# Shaping a nanobody against YtxJ

The starting design is a 121-residue nanobody that rests all three CDR loops, and part of its framework, against the bacillithiol system protein YtxJ from Bacillaceae.

Target sequence: MHKISTVEEFEEILQKGKQFAFLKHSTTCPISAHAYEEYTAFAHEHEEVPTYYLHVQEARPLSAHIAETFNIKHESPQVFVFENGEPKWNASHSNITSGALTEQTQK

Starting nanobody: QWQLVESGGGLVQAGGSLRLSCTASGFTYRIDDMGWYRQTAGNEREWVAFIDIERGGIYADSVEGRFTISRDNAKNTVYLQMNSLKPEDTAVYYCAADVWDEEELTEDMYWGQGTPVTVSS

Predicted complex (target, then binder):
């Protein structure tokens, strides 16, 4: 799992066009901490899927950029699966599970 | 002016029950997650239970099966039903709310004043 903090870093990943997962993570919220545990479990089980995250408190411009670029309302925690430079799927709060991520990345 | 007002604390014997409530008012922005932390003297606050706006709840291992969190979105109120209380549950319980600021695109945690709970053996 790789922490991303800038719009430039995100755009470099996006331009590759490959499938990847991306988590908006709040470092102090228990709901976000639980989602991070689910995301970590997914990343460990499916090492073939690149996994990235941001800390909302540290990367507000990037967090805003994602919401504005794709016209998807910001949530925290919020996870995305990207394919071909577009968000295929997103989930927020308690809907972030390793099972949901597996379903969305494995077909 | 925003407020988080807790109630329901007090003194209870081990094995007993208490129901905490917390009502949020005066927030301009959306309240996403609400829940409870607790703190004993000389220690950091520890989270107890949180519930999201879709009413999905999570619990700390130490309280799972004994505590139940619920939320009334119409009243902006969160409840913590505490059953089978143990002396180890003695703490100041703080209501907490995670608030999304749509204009600044930020999230911040807000805290109540705390309500003491004492569980006697």
């Amino acid at each position: 799992m790789h922490k991303i903090s800038t719009v430039e870093e995100f755009e470099e990943i996006l331009q590759k066009g490959k499938q990847f997962a991306f988590l908006k993570h709040s470092t102090t919220c228990p709901i976000s901490a639980h989602a991070y545990e689910e995301y970590t479990a997914f990343a460990h089980e499916h090492e073939e899927v690149p996994t990235y995250y941001l800390h909302v408190q540290e990367a507000r411009p990037l967090s805003a950029h994602i919401a504005e670029t794709f016209n998807i309302k910001h949530e925290s925690p919020q996870v995305f699966v990207f394919e071909n430079g577009e968000p295929k799927w997103n989930a927020s709060h308690s809907n972030i599970t390793s099972g949901a991520l597996t379903e969305q990345t494995q077909k | 002016q925003w407020q988080l007002v807790e109630s329901g604390g007090g003194l209870v014997q081990a094995g007993g029950s208490l129901r905490l409530s917390c009502t949020a008012s005066g927030f301009t922005y959306r309240i996403d997650d609400m829940g409870w932390y607790r703190q004993t003297a000389g220690n950091e606050r520890e989270w107890v239970a949180f519930i999201d706006i879709e009413r999905g709840g999570i619990y700390a291992d130490s309280v799972e099966g004994r505590f139940t969190i619920s939320r009334d979105n119409a009243k902006n109120t969160v409840y913590l039903q505490m059953n089978s209380l143990k002396p180890e549950d003695t703490a100041v319980y703080y209501c907490a709310a995670d608030v999304w600021d749509e204009e600044e695109l930020t999230e911040d945690m807000y805290w109540g004043q705390g309500t003491p709970v004492t569980v006697s053996s």

Nothing here is measured experimentally; structures and binding effects are all computational predictions. Numbering runs sequentially along each chain rather than by an antibody scheme, and residues belong to the binder unless marked as the target's.

Binder residues Y37, W47, F50 and I58 gather around a helical patch at target P30 and I31. Nearby, D33, D52 and E54 hydrogen-bond to the target loop running from H93 to N95. R30, W100 and E107 meet another target loop, K73 to S76, while T106 lies against target R60.

## CDR2 and the target's helices

Round 1 pairs F50V with G56S. F50 rests on target P30 and I31, and G56 only grazes target I31 and S94. Is this variant a stronger binder?

No, it is predicted to be weaker, so the starting design remains the baseline. The variant cannot be placed reliably on the target. Valine may cover the nonpolar patch less well than a ring does, or the loop may need glycine's flexibility.

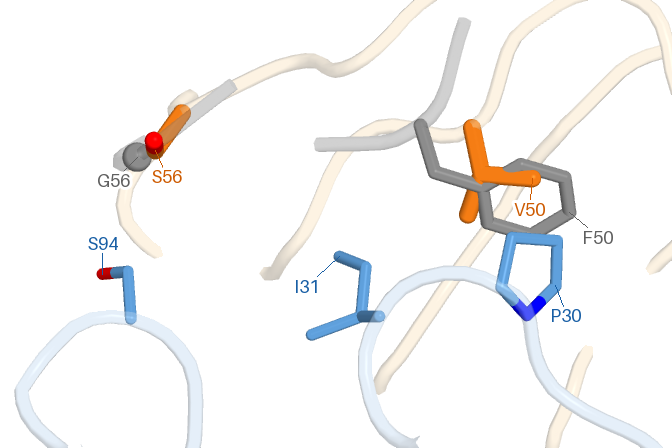
F50V and G56S near target P30, I31 and S94, with old side chains gray, new ones orange and target residues blue. Throughout, dashed lines are the polar contacts of just the one model drawn; the text follows the consensus of the predictions, so the two can differ.

Round 2 tries E54G and T106G, where E54 hydrogen-bonds to target N95 and T106 touches target R60. If you were ordering this variant, would you expect better or worse binding?

Worse; predicted binding drops, and no dependable pose emerges. Glycine removes both side chains and loosens the backbone, either of which could be costly.

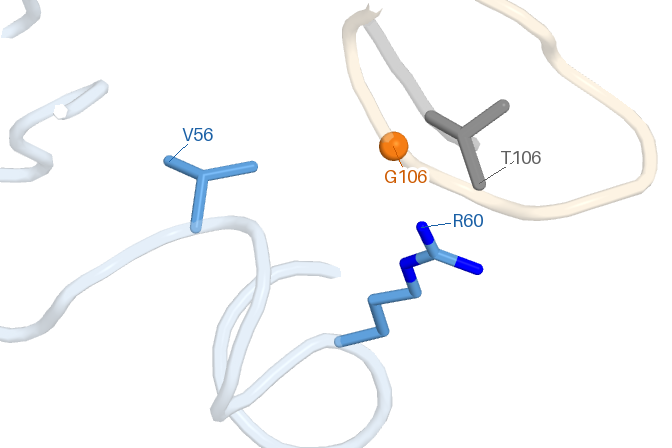
T106G beside target V56 and R60.

## CDR3 along target R60, H74 and S76

Round 3 brings T106L and E107Q. T106 sits against target R60, while E107 touches and hydrogen-bonds to target S76. Do these mutations weaken the interaction?

No, the modelled interaction tightens, and both enter the baseline. L106 still lies on target R60. Q107 stays against target S76 but hydrogen-bonds to target H74, and D98 gains contact with target C29. Leucine plausibly suits arginine's hydrocarbon stem, and glutamine can donate hydrogen bonds where glutamate only accepts them, though neither mutation is tested alone.

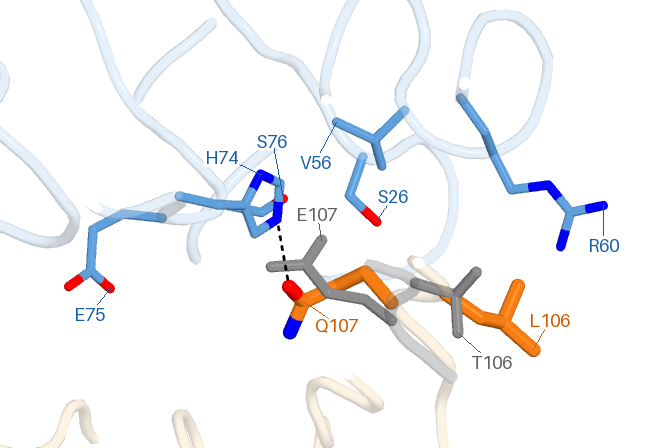
T106L and E107Q among target V56, R60, H74 and S76.

Round 4 combines D98E and W100Y, at positions touching target C29 and H74 respectively. If adopted, would they be worth keeping for binding?

Not especially; computed binding barely changes, and the baseline stands. The longer E98 keeps target C29 and reaches hydrogen bonds with target S26 and T28. Y100 stays on target H74, and Q107 picks up target V56. Added hydrogen bonds need not bring a gain, perhaps because polar groups must shed water to form them.

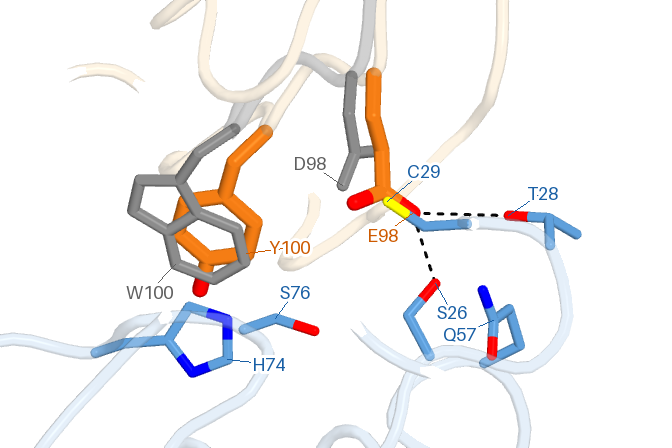
D98E and W100Y with target S26, T28, C29 and H74.

## CDR1, CDR3 and the target loop they share

Round 5 introduces R30A and D33F. R30 lies against target K73 despite their like charges, hydrogen-bonds to the backbone of target H74 and forms a salt bridge with target E75. D33 touches target C29 and I31 and hydrogen-bonds to target H93. What outcome would you anticipate?

A steep predicted decline, with no trustworthy pose. Alanine cannot reproduce arginine's polar contacts, and phenylalanine may crowd a site that holds a small polar group.

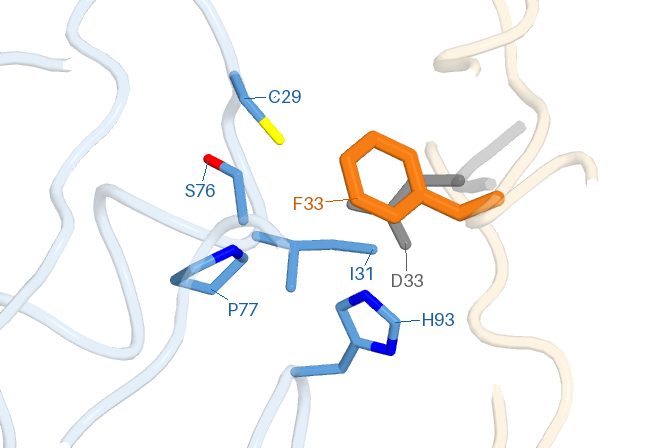
D33F among target C29, I31, S76 and H93.

Round 6 makes L106W and Q107K, replacing the leucine on target R60 and the glutamine at target H74 and S76. Does this undermine what the baseline does well?

Yes, predicted binding suffers badly, and the variant's placement is uncertain. Tryptophan may be too bulky, and lysine brings positive charge into the neighborhood of target R60.

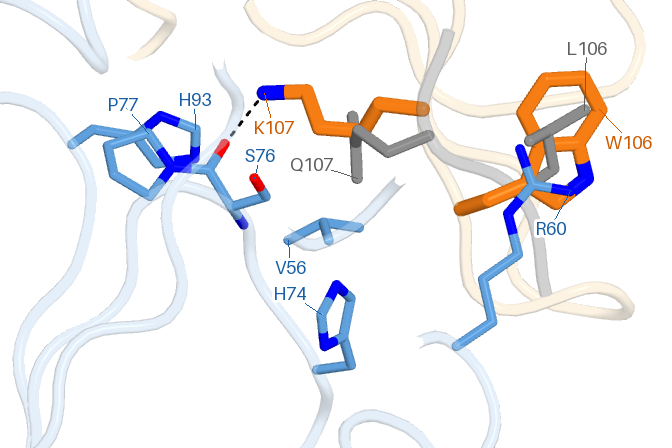
L106W and Q107K near target V56, R60, H74 and S76.

Round 7 joins R55G with Q107E. R55, in CDR2, has no lasting target contact, while Q107 hydrogen-bonds to target H74 and touches target S76. Is this a stronger binder?

No, it is computed to be weaker. G55 makes no steady contact either, and E107 bonds to target S76 in place of target H74. R30 loses its packing on target K73 and its bond to target H74, and D33 slips from target C29. This suggests that the neutral amide helps seat the neighboring loop, although R55G could contribute.

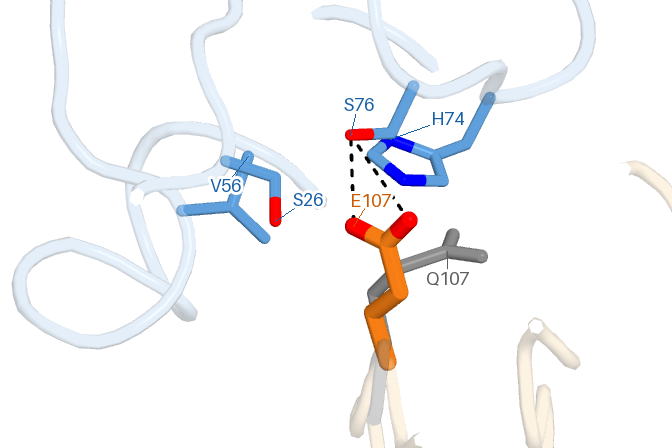
Q107E beside target S26, V56, H74 and S76.

Round 8 couples Q107E with R30P, changing the glutamine at target H74 and S76 and the arginine spanning target K73 to E75. Before placing an order, would you expect better or worse binding?

Worse; binding falls in the prediction, without a reliable pose. Both replacements remove a hydrogen-bond donor to target H74, and proline may also constrain CDR1.

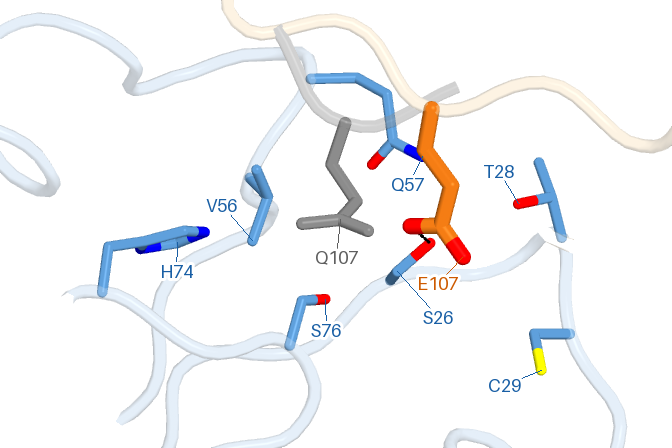
Q107E with target T28, V56, H74 and S76.

## Around target C29, P30 and I31

Round 9 tests D33R and F50L. D33 meets target C29, I31 and H93, and F50 covers target P30 and I31. Does the pair weaken the interaction?

Yes, the predicted interaction weakens greatly, leaving no clear pose. Arginine reverses the charge and may be too long for this site. Leucine, like valine earlier, lacks the flat aromatic face that often packs well on proline.

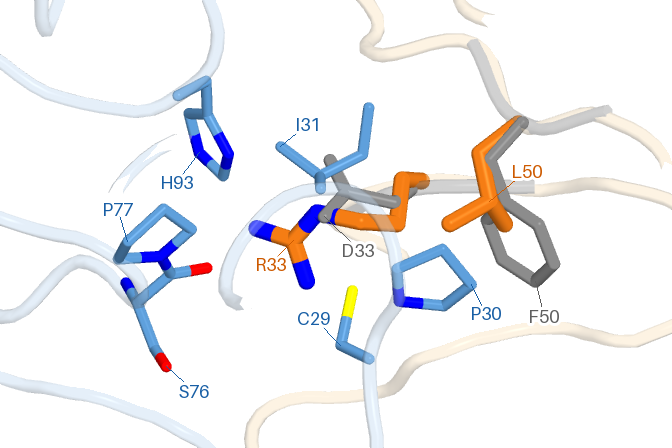
D33R and F50L, laid onto the earlier design's pose, near target C29, P30, I31 and H93.

Round 10 offers R30T and M109L. R30 runs along target K73 to E75, and M109 in CDR3 touches target C29. Would these be worth keeping?

No, computed binding declines sharply. With no credible pose, the cause stays open: threonine lacks arginine's reach and charge, while branched leucine may fit less easily than flexible methionine.

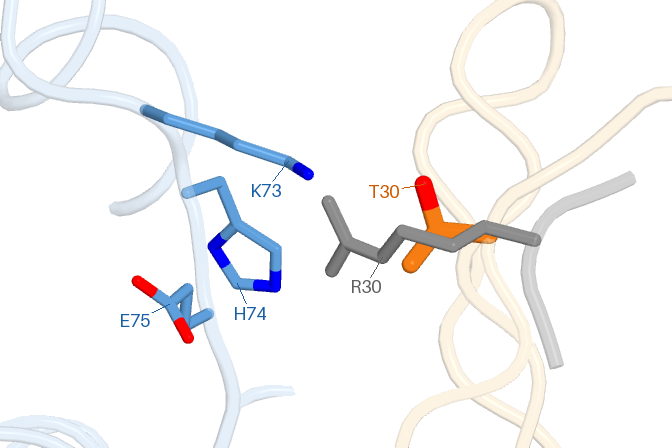
R30T beside target K73, H74 and E75.

## The target helix from R60 to E68

Round 11 applies L106E and Q107T. L106 leans on target R60, and Q107 engages target H74 and S76. What would you anticipate for binding?

A predicted decline. E106 keeps its packing and adds a salt bridge to target R60, but T107 merely brushes target S26, T28 and Q57. R30 loses its packing on target K73 and its bond to target H74, and L105 leaves target A64. The new charge pair apparently cannot repay these losses.

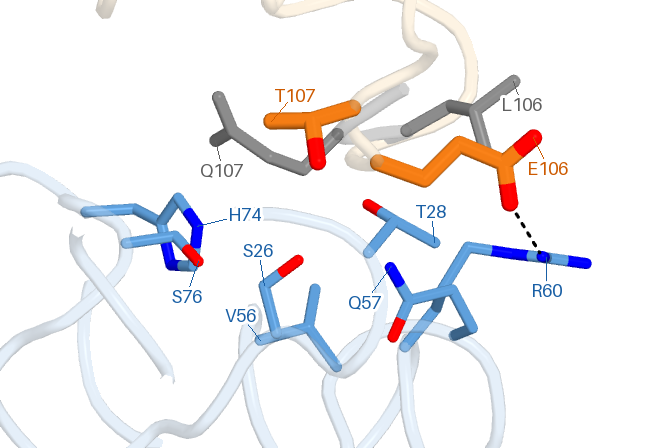
L106E and Q107T among target S26, T28, Q57, R60 and H74.

Round 12 uses R30D and L105Y, replacing the arginine along target K73 to E75 and the leucine on target A64. Does this undermine the baseline's strengths?

Yes, modelled binding is weaker. Y105 holds target A64 and adds a hydrogen bond to target E68, but D30 only skims target K73. Trading a salt bridge for an acid near target E75 is a likely cost, which could mask any benefit from tyrosine.

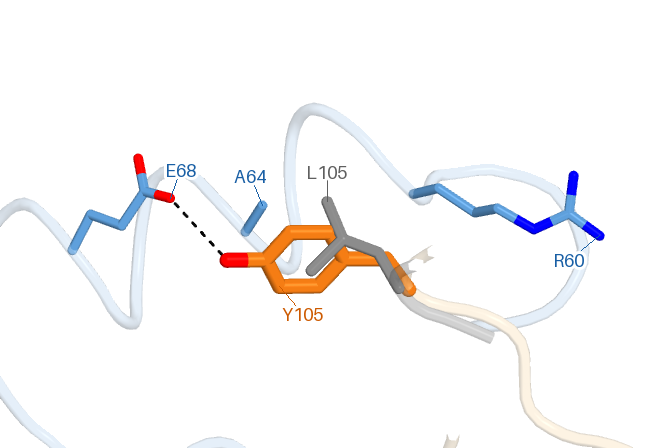
L105Y against target R60, A64 and E68.

## CDR2 and the loops around it

Round 13 carries G56D and D98S. G56 lies at the fringe of target I31 and S94, and D98 touches target C29. Is this variant a stronger binder?

No, it is predicted to be far weaker and has no well-defined pose. Both replacements of G56 have accompanied losses, hinting that a side chain fits poorly there, but shortening and neutralizing D98 may matter as much.

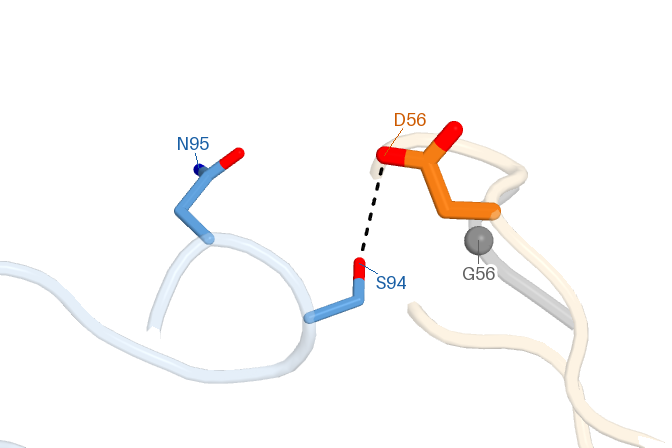
G56D near target S94 and N95.

Round 14 pairs R30Y with F50M. R30 forms the salt bridge to target E75, and F50 rests on target P30 and I31. Would an order for this variant buy better or worse binding?

Much worse, according to the prediction, and its position on the target is unresolved. Losing the positive charge, the ring at position 50, or both could explain the drop.

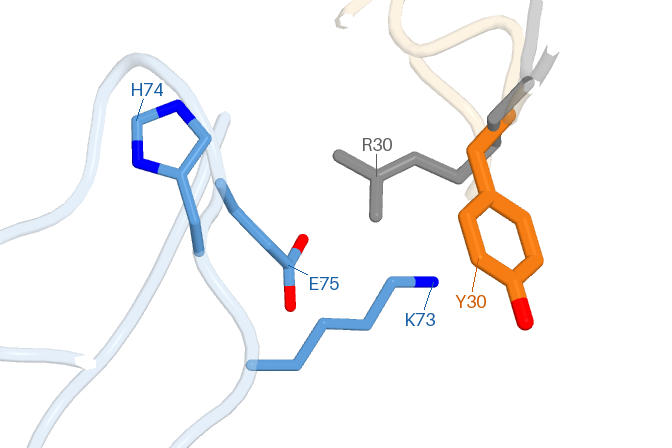
R30Y beside target K73, H74 and E75.

## CDR3 at target A64 and H74

Round 15 combines W100Y and L105F. W100 lies against target H74, and L105 against target A64. Do these mutations weaken the interaction?

No, it is predicted to tighten, and both join the baseline. Y100 and F105 keep the same partners, and Q107 gains target V56. Phenylalanine may cover the helix surface around the small alanine more fully. W100Y also appears in the unchanged outcome of round 4, but with a different companion, so the credit cannot be assigned.

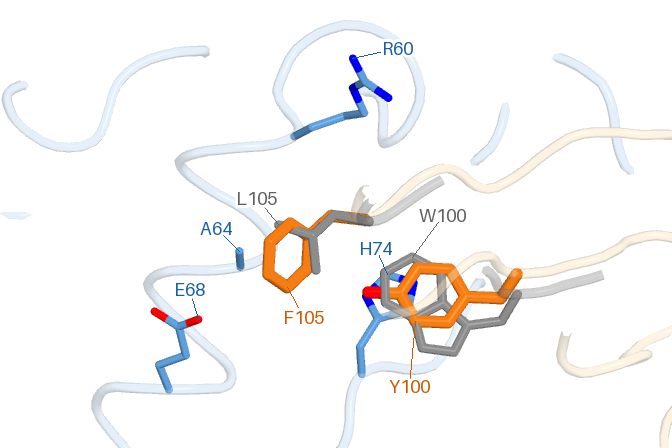
W100Y and L105F with target R60, A64, E68 and H74.

## CDR1 between target S76 and H93

Round 16 introduces D33N and R55G. D33 touches target C29 and I31 and hydrogen-bonds to target H93, while R55 has no steady partner. Would the pair be worth keeping?

Yes, predicted binding improves, and both are carried forward. N33 retains the packing and hydrogen-bonds to the backbone of target S76. D32 now bonds to that backbone and to target H93, F50 gains target C29, and E54 loses its bond to target N95. G55 still has no stable contact. Asparagine probably fits because it keeps aspartate's size while adding a donor, though R55G may act indirectly through charge or loop shape.

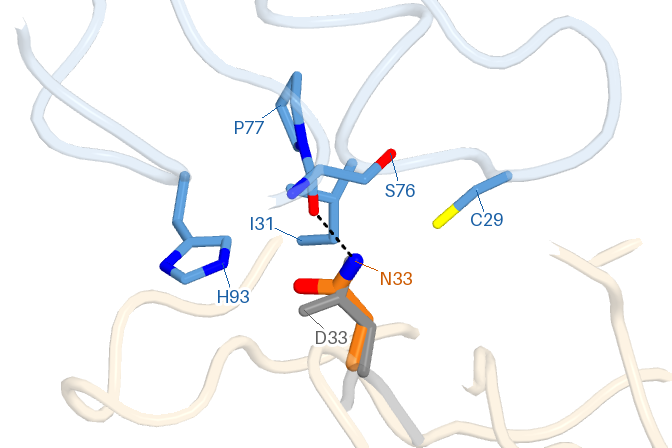
D33N among target C29, I31, S76, P77 and H93.

## The whole interface

The round 16 design is the best overall, carrying D33N, R55G, W100Y, L105F, T106L and E107Q. It is predicted to bind far better than the start, with moderate confidence in the modelled interface.

Final nanobody: QWQLVESGGGLVQAGGSLRLSCTASGFTYRIDNMGWYRQTAGNEREWVAFIDIEGGGIYADSVEGRFTISRDNAKNTVYLQMNSLKPEDTAVYYCAADVYDEEEFLQDMYWGQGTPVTVSS

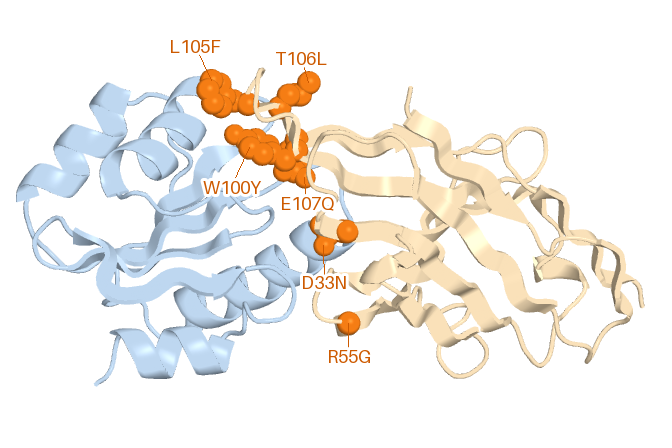
The final complex, with the target pale blue, the binder pale orange and side chains that differ from the start as orange spheres.

The predictions favor a largely nonpolar cover over target C29, P30 and I31, supplied by Y37, W47, F50, I58 and M109. They also favor hydrophobic side chains along the other helix, with F105 on target A64 and L106 on target R60.

At target H74 and S76, they favor neutral amides of suitable length, a short N33 and a longer Q107, alongside an aromatic ring at position 100. D32, D52 and E54 supply hydrogen bonds to the target loop at H93 and S94.

Because mutations come in pairs, the cautions are tentative. Every variant replacing R30 is predicted to bind worse, although the final model no longer shows its salt bridge, so contacts do not fully explain its role. The predictions favor keeping that arginine, the ring at 50 and the glycine at 56. They discourage bulky residues at 33, charged residues at 107, and a new salt bridge or hydrogen bond that comes at the expense of contacts around target H74.